# Reviewing a nanobody against a Brevibacillus SLH domain-containing protein

A phenylalanine on a loop stands out in the otherwise helical site considered here. It belongs to the target, an SLH domain-containing protein from Brevibacillus, whose sequence below may cover just one domain.

Target sequence: MGKYGDTALMTMKLVESQEASSPLEAWERASIHMFGAGTASQKKGCPKSAFFGLCEEGFVRGIEPGSYTTSVDNKAYALQAVEWLKKNPSLSPKPTQLWKALHIPKSHNNQMDVVLSLWNHGYIDR

Starting nanobody (VHH): EVQLVESGGGLVQAGGSLGLSCSASGLTGSINISGWYRQAPGKQREFVARIFSNGLTDYADTVKGRFTISRDNAKNTVYLQMNSLKPEDTAVYYCSSIVSGSGRYWGQGTLVTVSS

The predicted pose of the binder on its target:
């Protein structure tokens, strides 16, 4: 579980504790903690958009559905991953294995780190 | 502009079947996900079914085994086959599509009424 998975978990903790006033603020603070403010890693859009794409569709326990991201591609990848995990509940893939299983014709960019972190820690209903 | 148009709604007796379709026009990119949602009187809109660009499908528990989502990419049309209909399936059914590089779009809805 990489730093982007850890960013997702810290985001959830900040939301649960009410230390952040919104999920967007929580992700901003968590990513700054993990990567330092203003770095390329802190600003990386793919894992952030995967996280908020799930939130928009109501998949993340504790975060209301809504409008959190304008990225539709990373939302679609995250949703496909959740569906794959629901259809294969006895498997425990690594992020790159999950990405490969979805047959997406693009390079993985930490979207699955976020999905698997939330899945493995019970933030997505099985 | 992207437009989604549902058709196929109507009145059907419990135990019956009904097929819905949703045609997309004005697309500015490929469709990543298409789906069906429904809203019964006095209730919030709820997820029914979705189909991903890679062919994976997802269904709400309340419709699994009774409803089938499918798609015809050449016609940019998504379908919902509804079998073994129950009065609780009565709702306005909305199609929705997420279009790459663009956004999420909704149809205006089609009413399905299931009489006992």
């Amino acid at each position: 579980m990489g730093k982007y998975g850890d960013t997702a978990l810290m985001t959830m903790k900040l939301v649960e504790s009410q230390e952040a006033s919104s999920p967007l603020e929580a992700w901003e603070r968590a990513s700054i903690h993990m990567f330092g403010a203003g770095t390329a890693s802190q600003k990386k859009g793919c894992p952030k958009s995967a996280f908020f794409g799930l939130c928009e569709e109501g998949f993340v326990r504790g975060i209301e559905p809504g409008s959190y991201t304008t990225s539709v591609d990373n939302k679609a990848y995250a949703l496909q991953a959740v569906e794959w995990l629901k259809k294969n509940p006895s498997l425990s893939p690594k992020p790159t294995q999950l990405w490969k299983a979805l047959h997406i014709p693009k390079s993985h960019n930490n979207q699955m780190d976020v999905v698997l972190s939330l899945w493995n820690h019970g933030y997505i209903d099985r | 502009e992207v437009q989604l148009v549902e058709s196929g709604g109507g009145l059907v007796q419990a135990g019956g079947s009904l097929g819905l379709s949703c045609s997309a026009s004005g697309l500015t990119g490929s469709i990543n996900i298409s789906g069906w949602y429904r809203q019964a009187p006095g209730k919030q809109r709820e997820f029914v079914a979705r189909i991903f660009s890679n062919g994976l499908t997802d269904y709400a528990d309340t419709v699994k085994g009774r409803f089938t989502i499918s798609r015809d990419n050449a016609k940019n049309t998504v379908y919902l086959q509804m079998n073994s209909l129950k009065p609780e399936d009565t709702a306005v059914y909305y199609c929705s599509s997420i279009v790459s590089g663009s956004g999420r779009y909704w149809g205006q809805g089609t009413l399905v009424t299931v009489s006992s």

All structures and binding outcomes here are computed predictions, and none comes from an experiment. Numbering runs sequentially along each chain, without an antibody scheme. Each candidate mutates the reference, meaning the best binder so far. The first reference is the starting nanobody, which cannot be placed on the target with confidence.

## The CDR2 flank and CDR3

Asparagine in place of Asp58, in CDR2, makes a predicted binder inferior to the reference. The mutation removes a negative charge, but neither design has a reliable pose from which to explain the result.

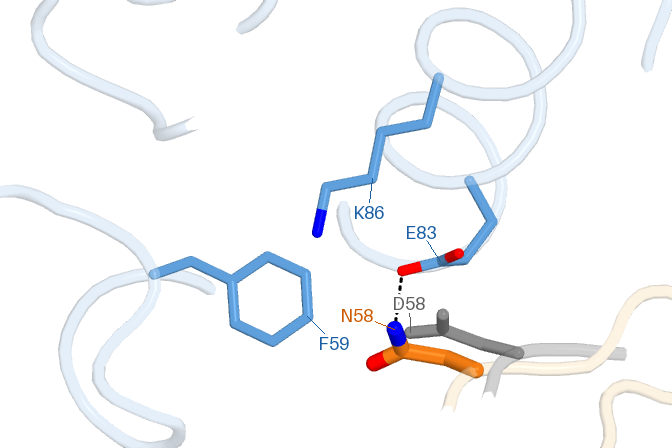
Asparagine (orange) in place of Asp58 (gray), with target Phe59, Glu83 and Lys86 in blue. These views use one predicted model apiece and draw its polar contacts as dashes; the description keeps to bonds found in a majority of the models.

The candidate with valine in place of Ile98, in CDR3, is predicted to bind more weakly than the reference. The side chain is one carbon smaller, though with both poses uncertain no lost contact can be identified.

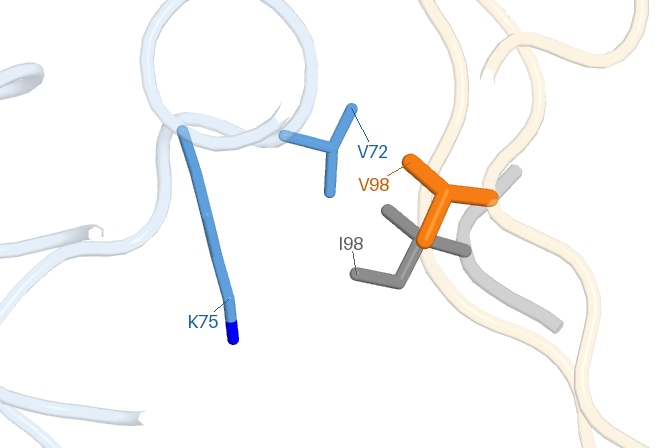
Valine in place of Ile98, with target Val72 and Lys75.

With tyrosine in place of Asp58 and valine in place of Ser100, the modelled interface is plausibly less stable. Both CDR2 and CDR3 become more hydrophobic, but no dependable contacts show why that matters. The starting design remains the reference.

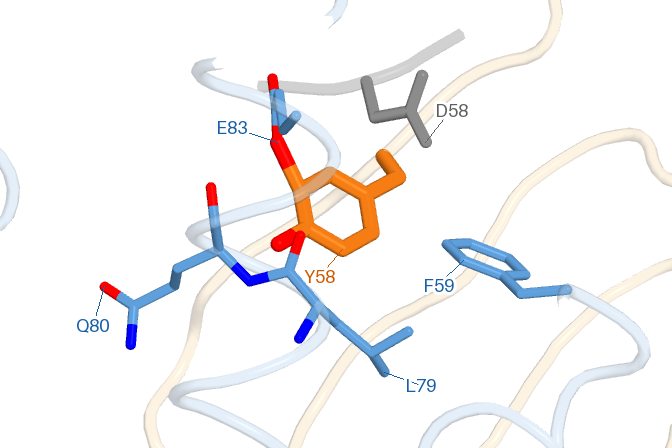
Tyrosine in place of Asp58, with target Phe59, Leu79, Gln80 and Glu83.

## CDR2 and the surface around target Glu83 and Phe59

Modelling suggests that glycine in place of Asn54 enhances recognition of the target. A defined pose appears, in which the backbone of binder Gly54 hydrogen-bonds to target Glu83 and Lys87. Glycine allows backbone angles that other residues find costly, which may let CDR2 turn snugly against this helix. This candidate becomes the reference.

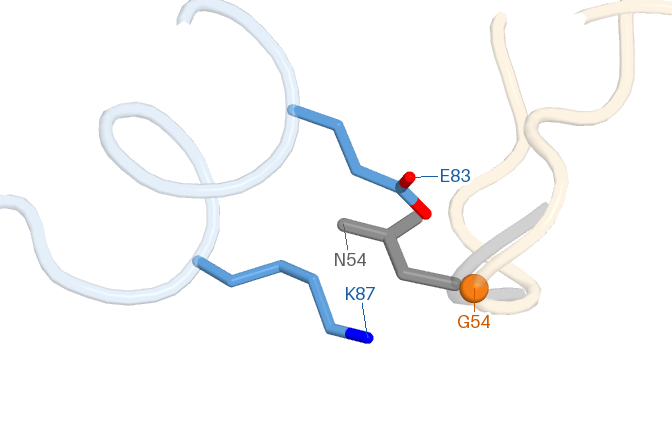
Glycine in place of Asn54, with target Glu83 and Lys87.

Applied to this reference, arginine in place of Leu56 strongly disfavors predicted binding. The leucine lies against target Glu83, Lys86 and Lys87, with a backbone hydrogen bond to Glu83, whereas the arginine candidate has no settled pose. Leucine probably suits the hydrocarbon stems of these charged residues, while arginine would bring positive charge up to two lysines.

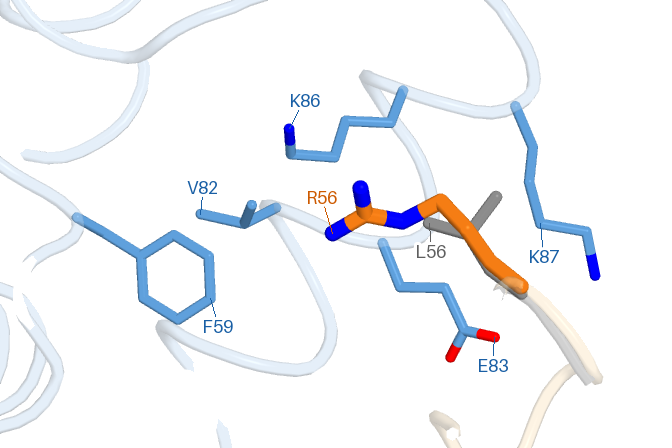
Arginine in place of Leu56, with target Glu83, Lys86 and Lys87.

Proline in place of Phe52 makes the binder far inferior to the reference in predicted binding. The phenyl ring rests on target Phe59 and Glu83, and with proline the placement becomes uncertain. Lost aromatic packing and a constrained backbone could both contribute.

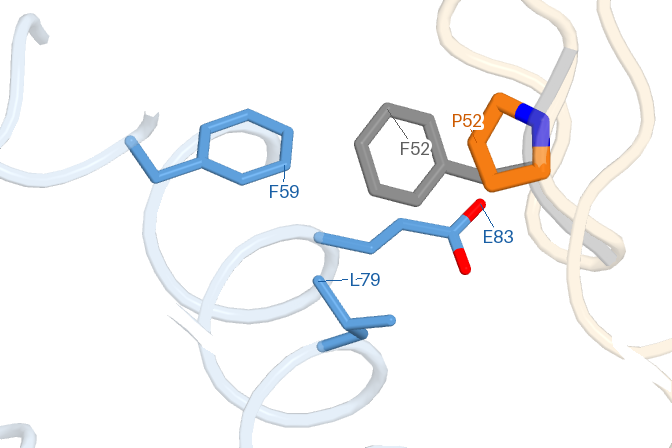
Proline in place of Phe52, with target Phe59, Leu79 and Glu83.

A candidate carrying glutamine in place of Arg50 is expected to bind much more weakly than the reference. Arginine sits against target Phe59, while glutamine yields no trustworthy pose. A flat, positive guanidinium group pairs well with an aromatic ring, and a shorter, neutral amide may be a poor substitute.

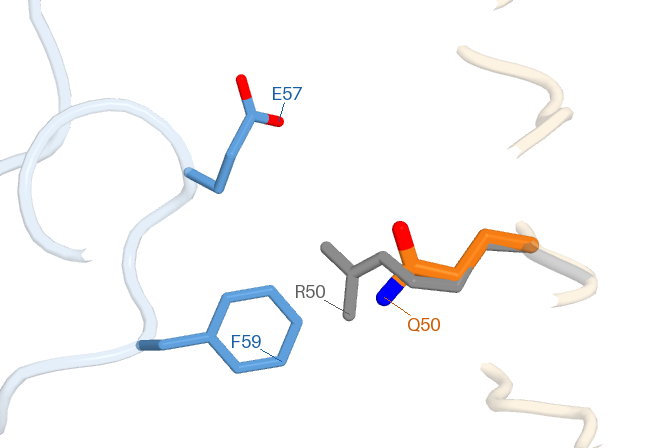
Glutamine in place of Arg50, with target Glu57 and Phe59.

With tyrosine in place of Phe52 and lysine in place of Arg104, the computed interface is plausibly far less stable. In the reference, Phe52 meets target Phe59 and Glu83, while Arg104 of CDR3 forms a salt bridge with target Glu57, close to the like charge of target Lys75. Both mutations are conservative, yet the pose is no longer clear. The added hydroxyl, the altered charged group or both could be responsible.

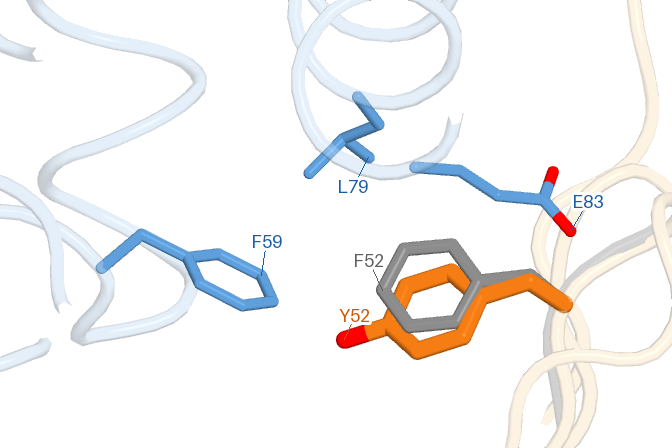
Tyrosine in place of Phe52, with target Phe59, Leu79 and Glu83.

The model suggests that tryptophan in place of Phe52, together with valine in place of Gly103, greatly hinders recognition. The ring facing target Phe59 and Glu83 grows, as does a CDR3 residue that only grazes target Val72, and no convincing pose remains. Crowding is possible at either position.

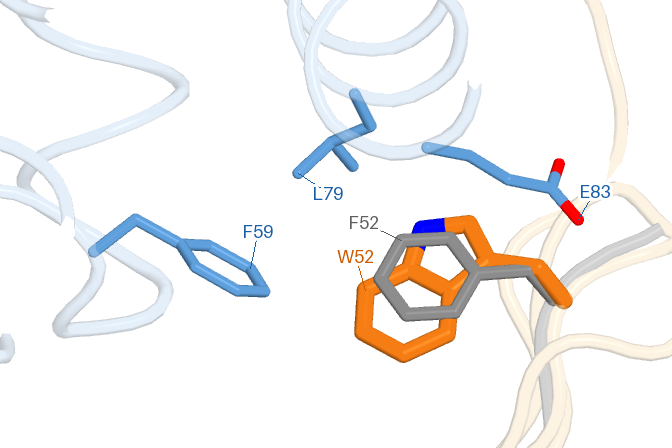
Tryptophan in place of Phe52, with target Phe59, Leu79 and Glu83.

Applied together, glutamate in place of Ser53 and alanine in place of Gly55 sharply disfavor computed binding. In the reference, Ser53 brushes target Glu83 and the Gly55 backbone hydrogen-bonds to it, but the candidate cannot be reliably placed. Repulsion between glutamates and strain in the turn are both reasonable explanations.

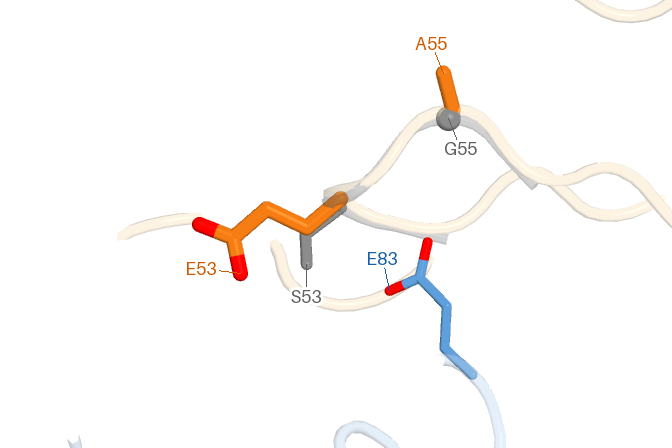
Glutamate in place of Ser53 and alanine in place of Gly55, with target Glu83.

Lysine in place of Arg50 gives a binder predicted to be far inferior to the reference. Arginine's contact with target Phe59 gives way to an unresolved pose. Since lysine keeps the positive charge, the reach or flat shape of arginine seems to matter too.

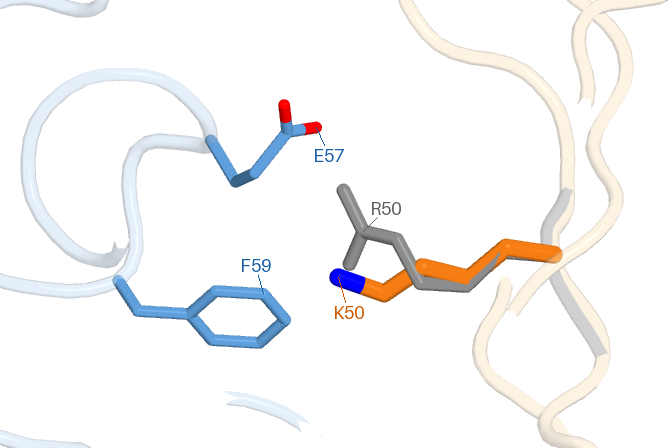
Lysine in place of Arg50, with target Glu57 and Phe59.

## CDR1 and target Ala76

The candidate with leucine in place of Asn32 is predicted to bind more strongly than the reference. Asparagine contacts target Ala76, while leucine reaches both Ala76 and Asp73. A nonpolar side chain probably covers alanine's methyl group better.

The pose also moves. Binder Ile33 gains contact with target Ala76, and binder Phe52 trades target Phe59 for Leu79 and Gln80. Binder Arg50 loosens from Phe59, and Gly54 loses its hydrogen bond to target Glu83. Leu32 joins Gly54 in the new reference.

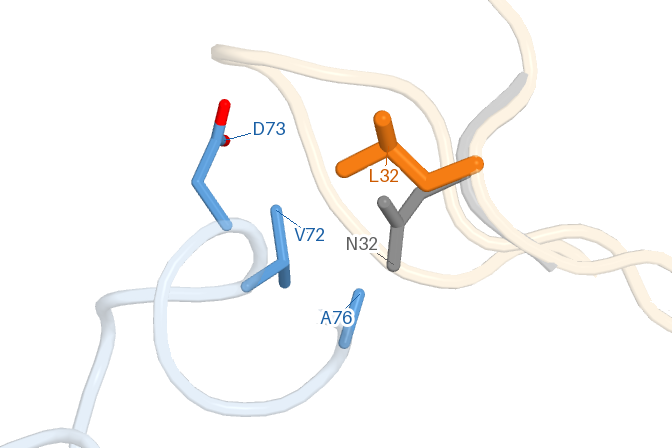
Leucine in place of Asn32, with target Val72, Asp73 and Ala76.

## CDR2 side chains and the CDR3 edge near target Asp73

With aspartate in place of Arg50, the modelled interface is plausibly much less stable. Arginine now only skims target Phe59, yet the candidate lacks a credible pose. An acid near target Glu57 may be unfavorable, although that cannot explain the glutamine and lysine results.

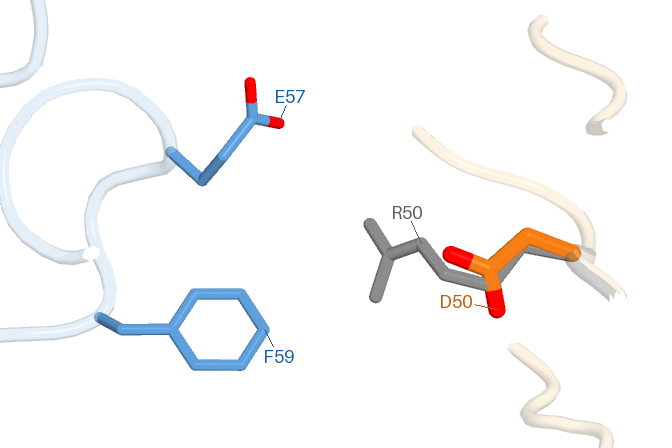
Aspartate in place of Arg50, with target Glu57 and Phe59.

Modelling suggests that threonine in place of Arg50 severely hinders recognition. This short, neutral residue leaves the binder's placement in doubt. Arginine's faint contact with target Phe59 does not account for so large an effect.

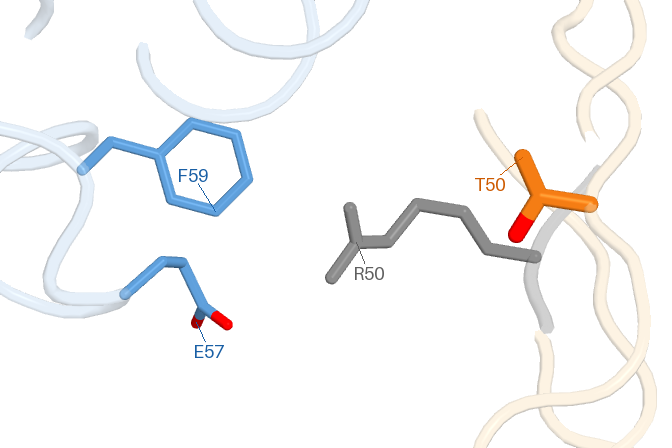
Threonine in place of Arg50, with target Glu57 and Phe59.

Applied to the reference, leucine in place of Arg50 and glycine in place of Ser100 heavily disfavor predicted binding. Leucine, like arginine, scarcely reaches target Phe59, while glycine loses serine's hydrogen bond to target Asp73 and makes no lasting contact.

In the shifted pose, binder Ile33 and Phe52 meet target Phe59, and Gly54 regains its bond to target Glu83. Binder Leu32, Ile33 and Phe52 lose their packing with target Asp73, Ala76 and Leu79, respectively. The outcome fits a preference for Arg50, but neither mutation is isolated.

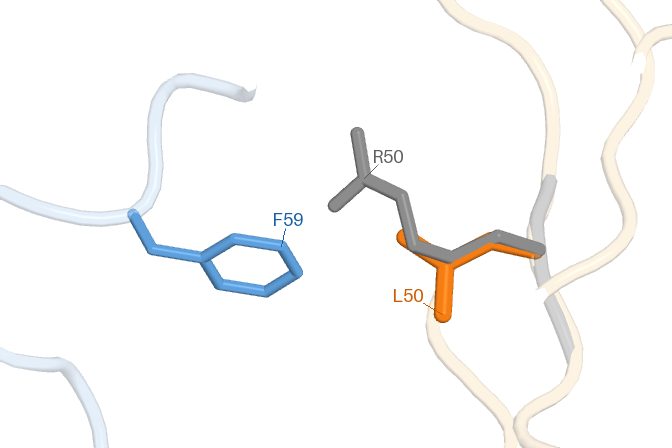
Leucine in place of Arg50, with target Phe59.

Arginine in place of Ser100 is expected to make the binder far inferior to the reference. Serine hydrogen-bonds to target Asp73, and although arginine could in principle form a salt bridge there, no firm pose emerges. It may simply be too large for this position.

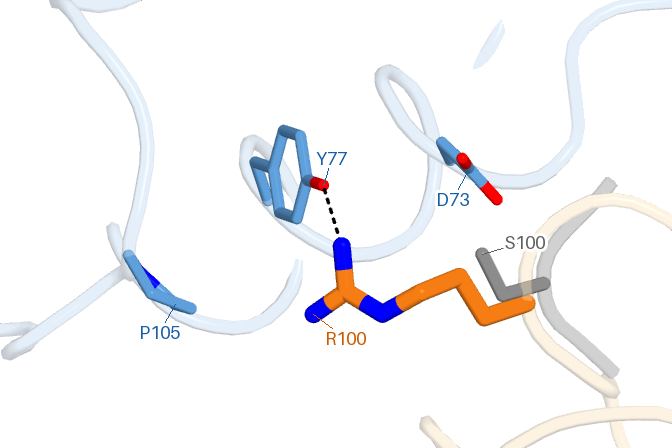
Arginine in place of Ser100, with target Asp73, Tyr77 and Pro105.

A candidate with histidine in place of Phe52 is computed to bind much more weakly than the reference. Phenylalanine nestles against target Leu79, Gln80 and Glu83, whereas histidine leaves the pose undetermined. The smaller, more polar ring probably covers this helical surface less well.

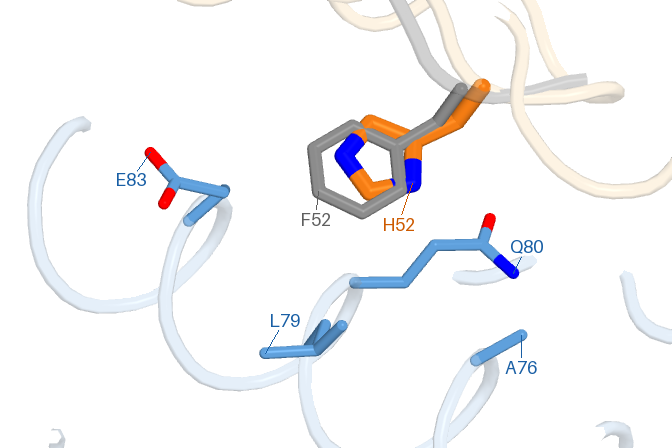
Histidine in place of Phe52, with target Ala76, Leu79, Gln80 and Glu83.

With glutamine in place of Thr57 and threonine in place of Ser100, the predicted interface is plausibly far more stable. The Thr57 backbone hydrogen bond to target Lys87 and the Ser100 bond to target Asp73 both disappear, and neither new residue touches the target consistently.

The binder resettles, with Leu32 gaining target Leu79 and Gln80 and Arg50 hydrogen-bonding to the backbone of target Glu57. Binder Leu32, Ile33 and Phe52 give up packing with target Asp73, Ala76 and Leu79, respectively. The benefit may come indirectly from this rearrangement and cannot be assigned to either mutation alone. Both are kept.

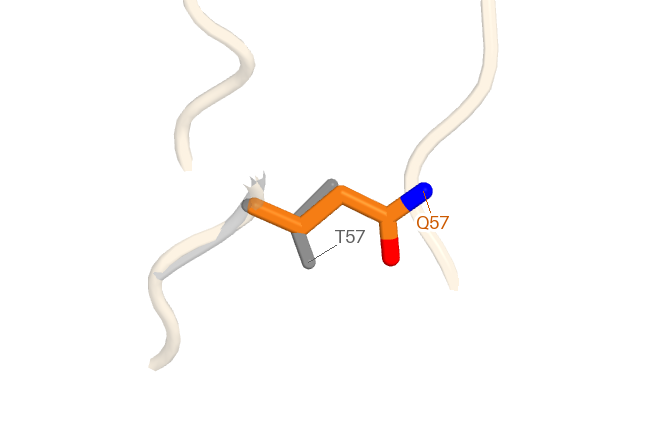
Glutamine in place of Thr57, with no target residue near enough to be drawn.

## The interface as a whole

This last candidate is the best overall, with a confidently modelled interface and far better predicted binding than the start. It carries leucine in place of Asn32, glycine in place of Asn54, glutamine in place of Thr57 and threonine in place of Ser100.

Final sequence: EVQLVESGGGLVQAGGSLGLSCSASGLTGSILISGWYRQAPGKQREFVARIFSGGLQDYADTVKGRFTISRDNAKNTVYLQMNSLKPEDTAVYYCSSIVTGSGRYWGQGTLVTVSS

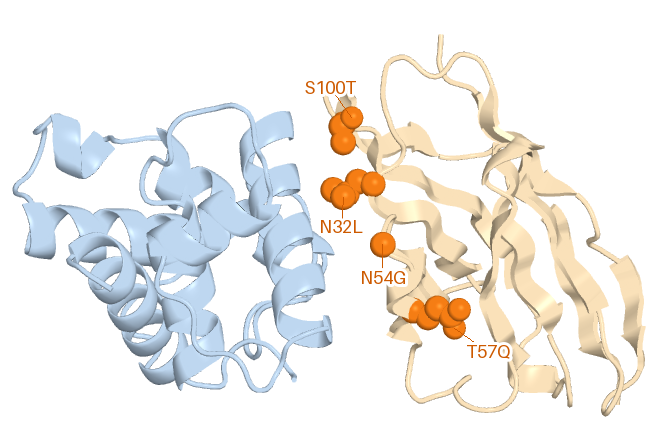
The final complex, with the target in pale blue, the binder in pale orange and side chains that differ from the start as orange spheres.

The predictions favor a glycine-rich CDR2 turn held against the target helix. The backbones of binder Gly54, Gly55 and Leu56 hydrogen-bond to target Glu83, and Gly54 also bonds to target Lys87. Nonpolar side chains are favored alongside: Leu56 on target Glu83, Lys86 and Lys87, Phe52 on target Phe59 and Glu83, Leu32 on target Ala76, Leu79 and Gln80, and Ile33 on target Leu79.

Target Glu57 provides another anchor, taking salt bridges from binder Arg50 and Arg104 and packing from Ile98, while Arg50 also lies against target Phe59. Binder Gln57 and Thr100 are favored as a pair, despite making no steady contact.

In the binder, the predictions argue against replacing Arg50, even with lysine, exchanging Phe52 for proline or histidine, and putting arginine at position 56 or 100. Larger rings at 52, glutamate at 53, alanine at 55, valine at 103 and lysine at 104 are also suspect, though each appears only alongside another mutation. Asp58 and Ile98 are best retained, on evidence from the starting design alone.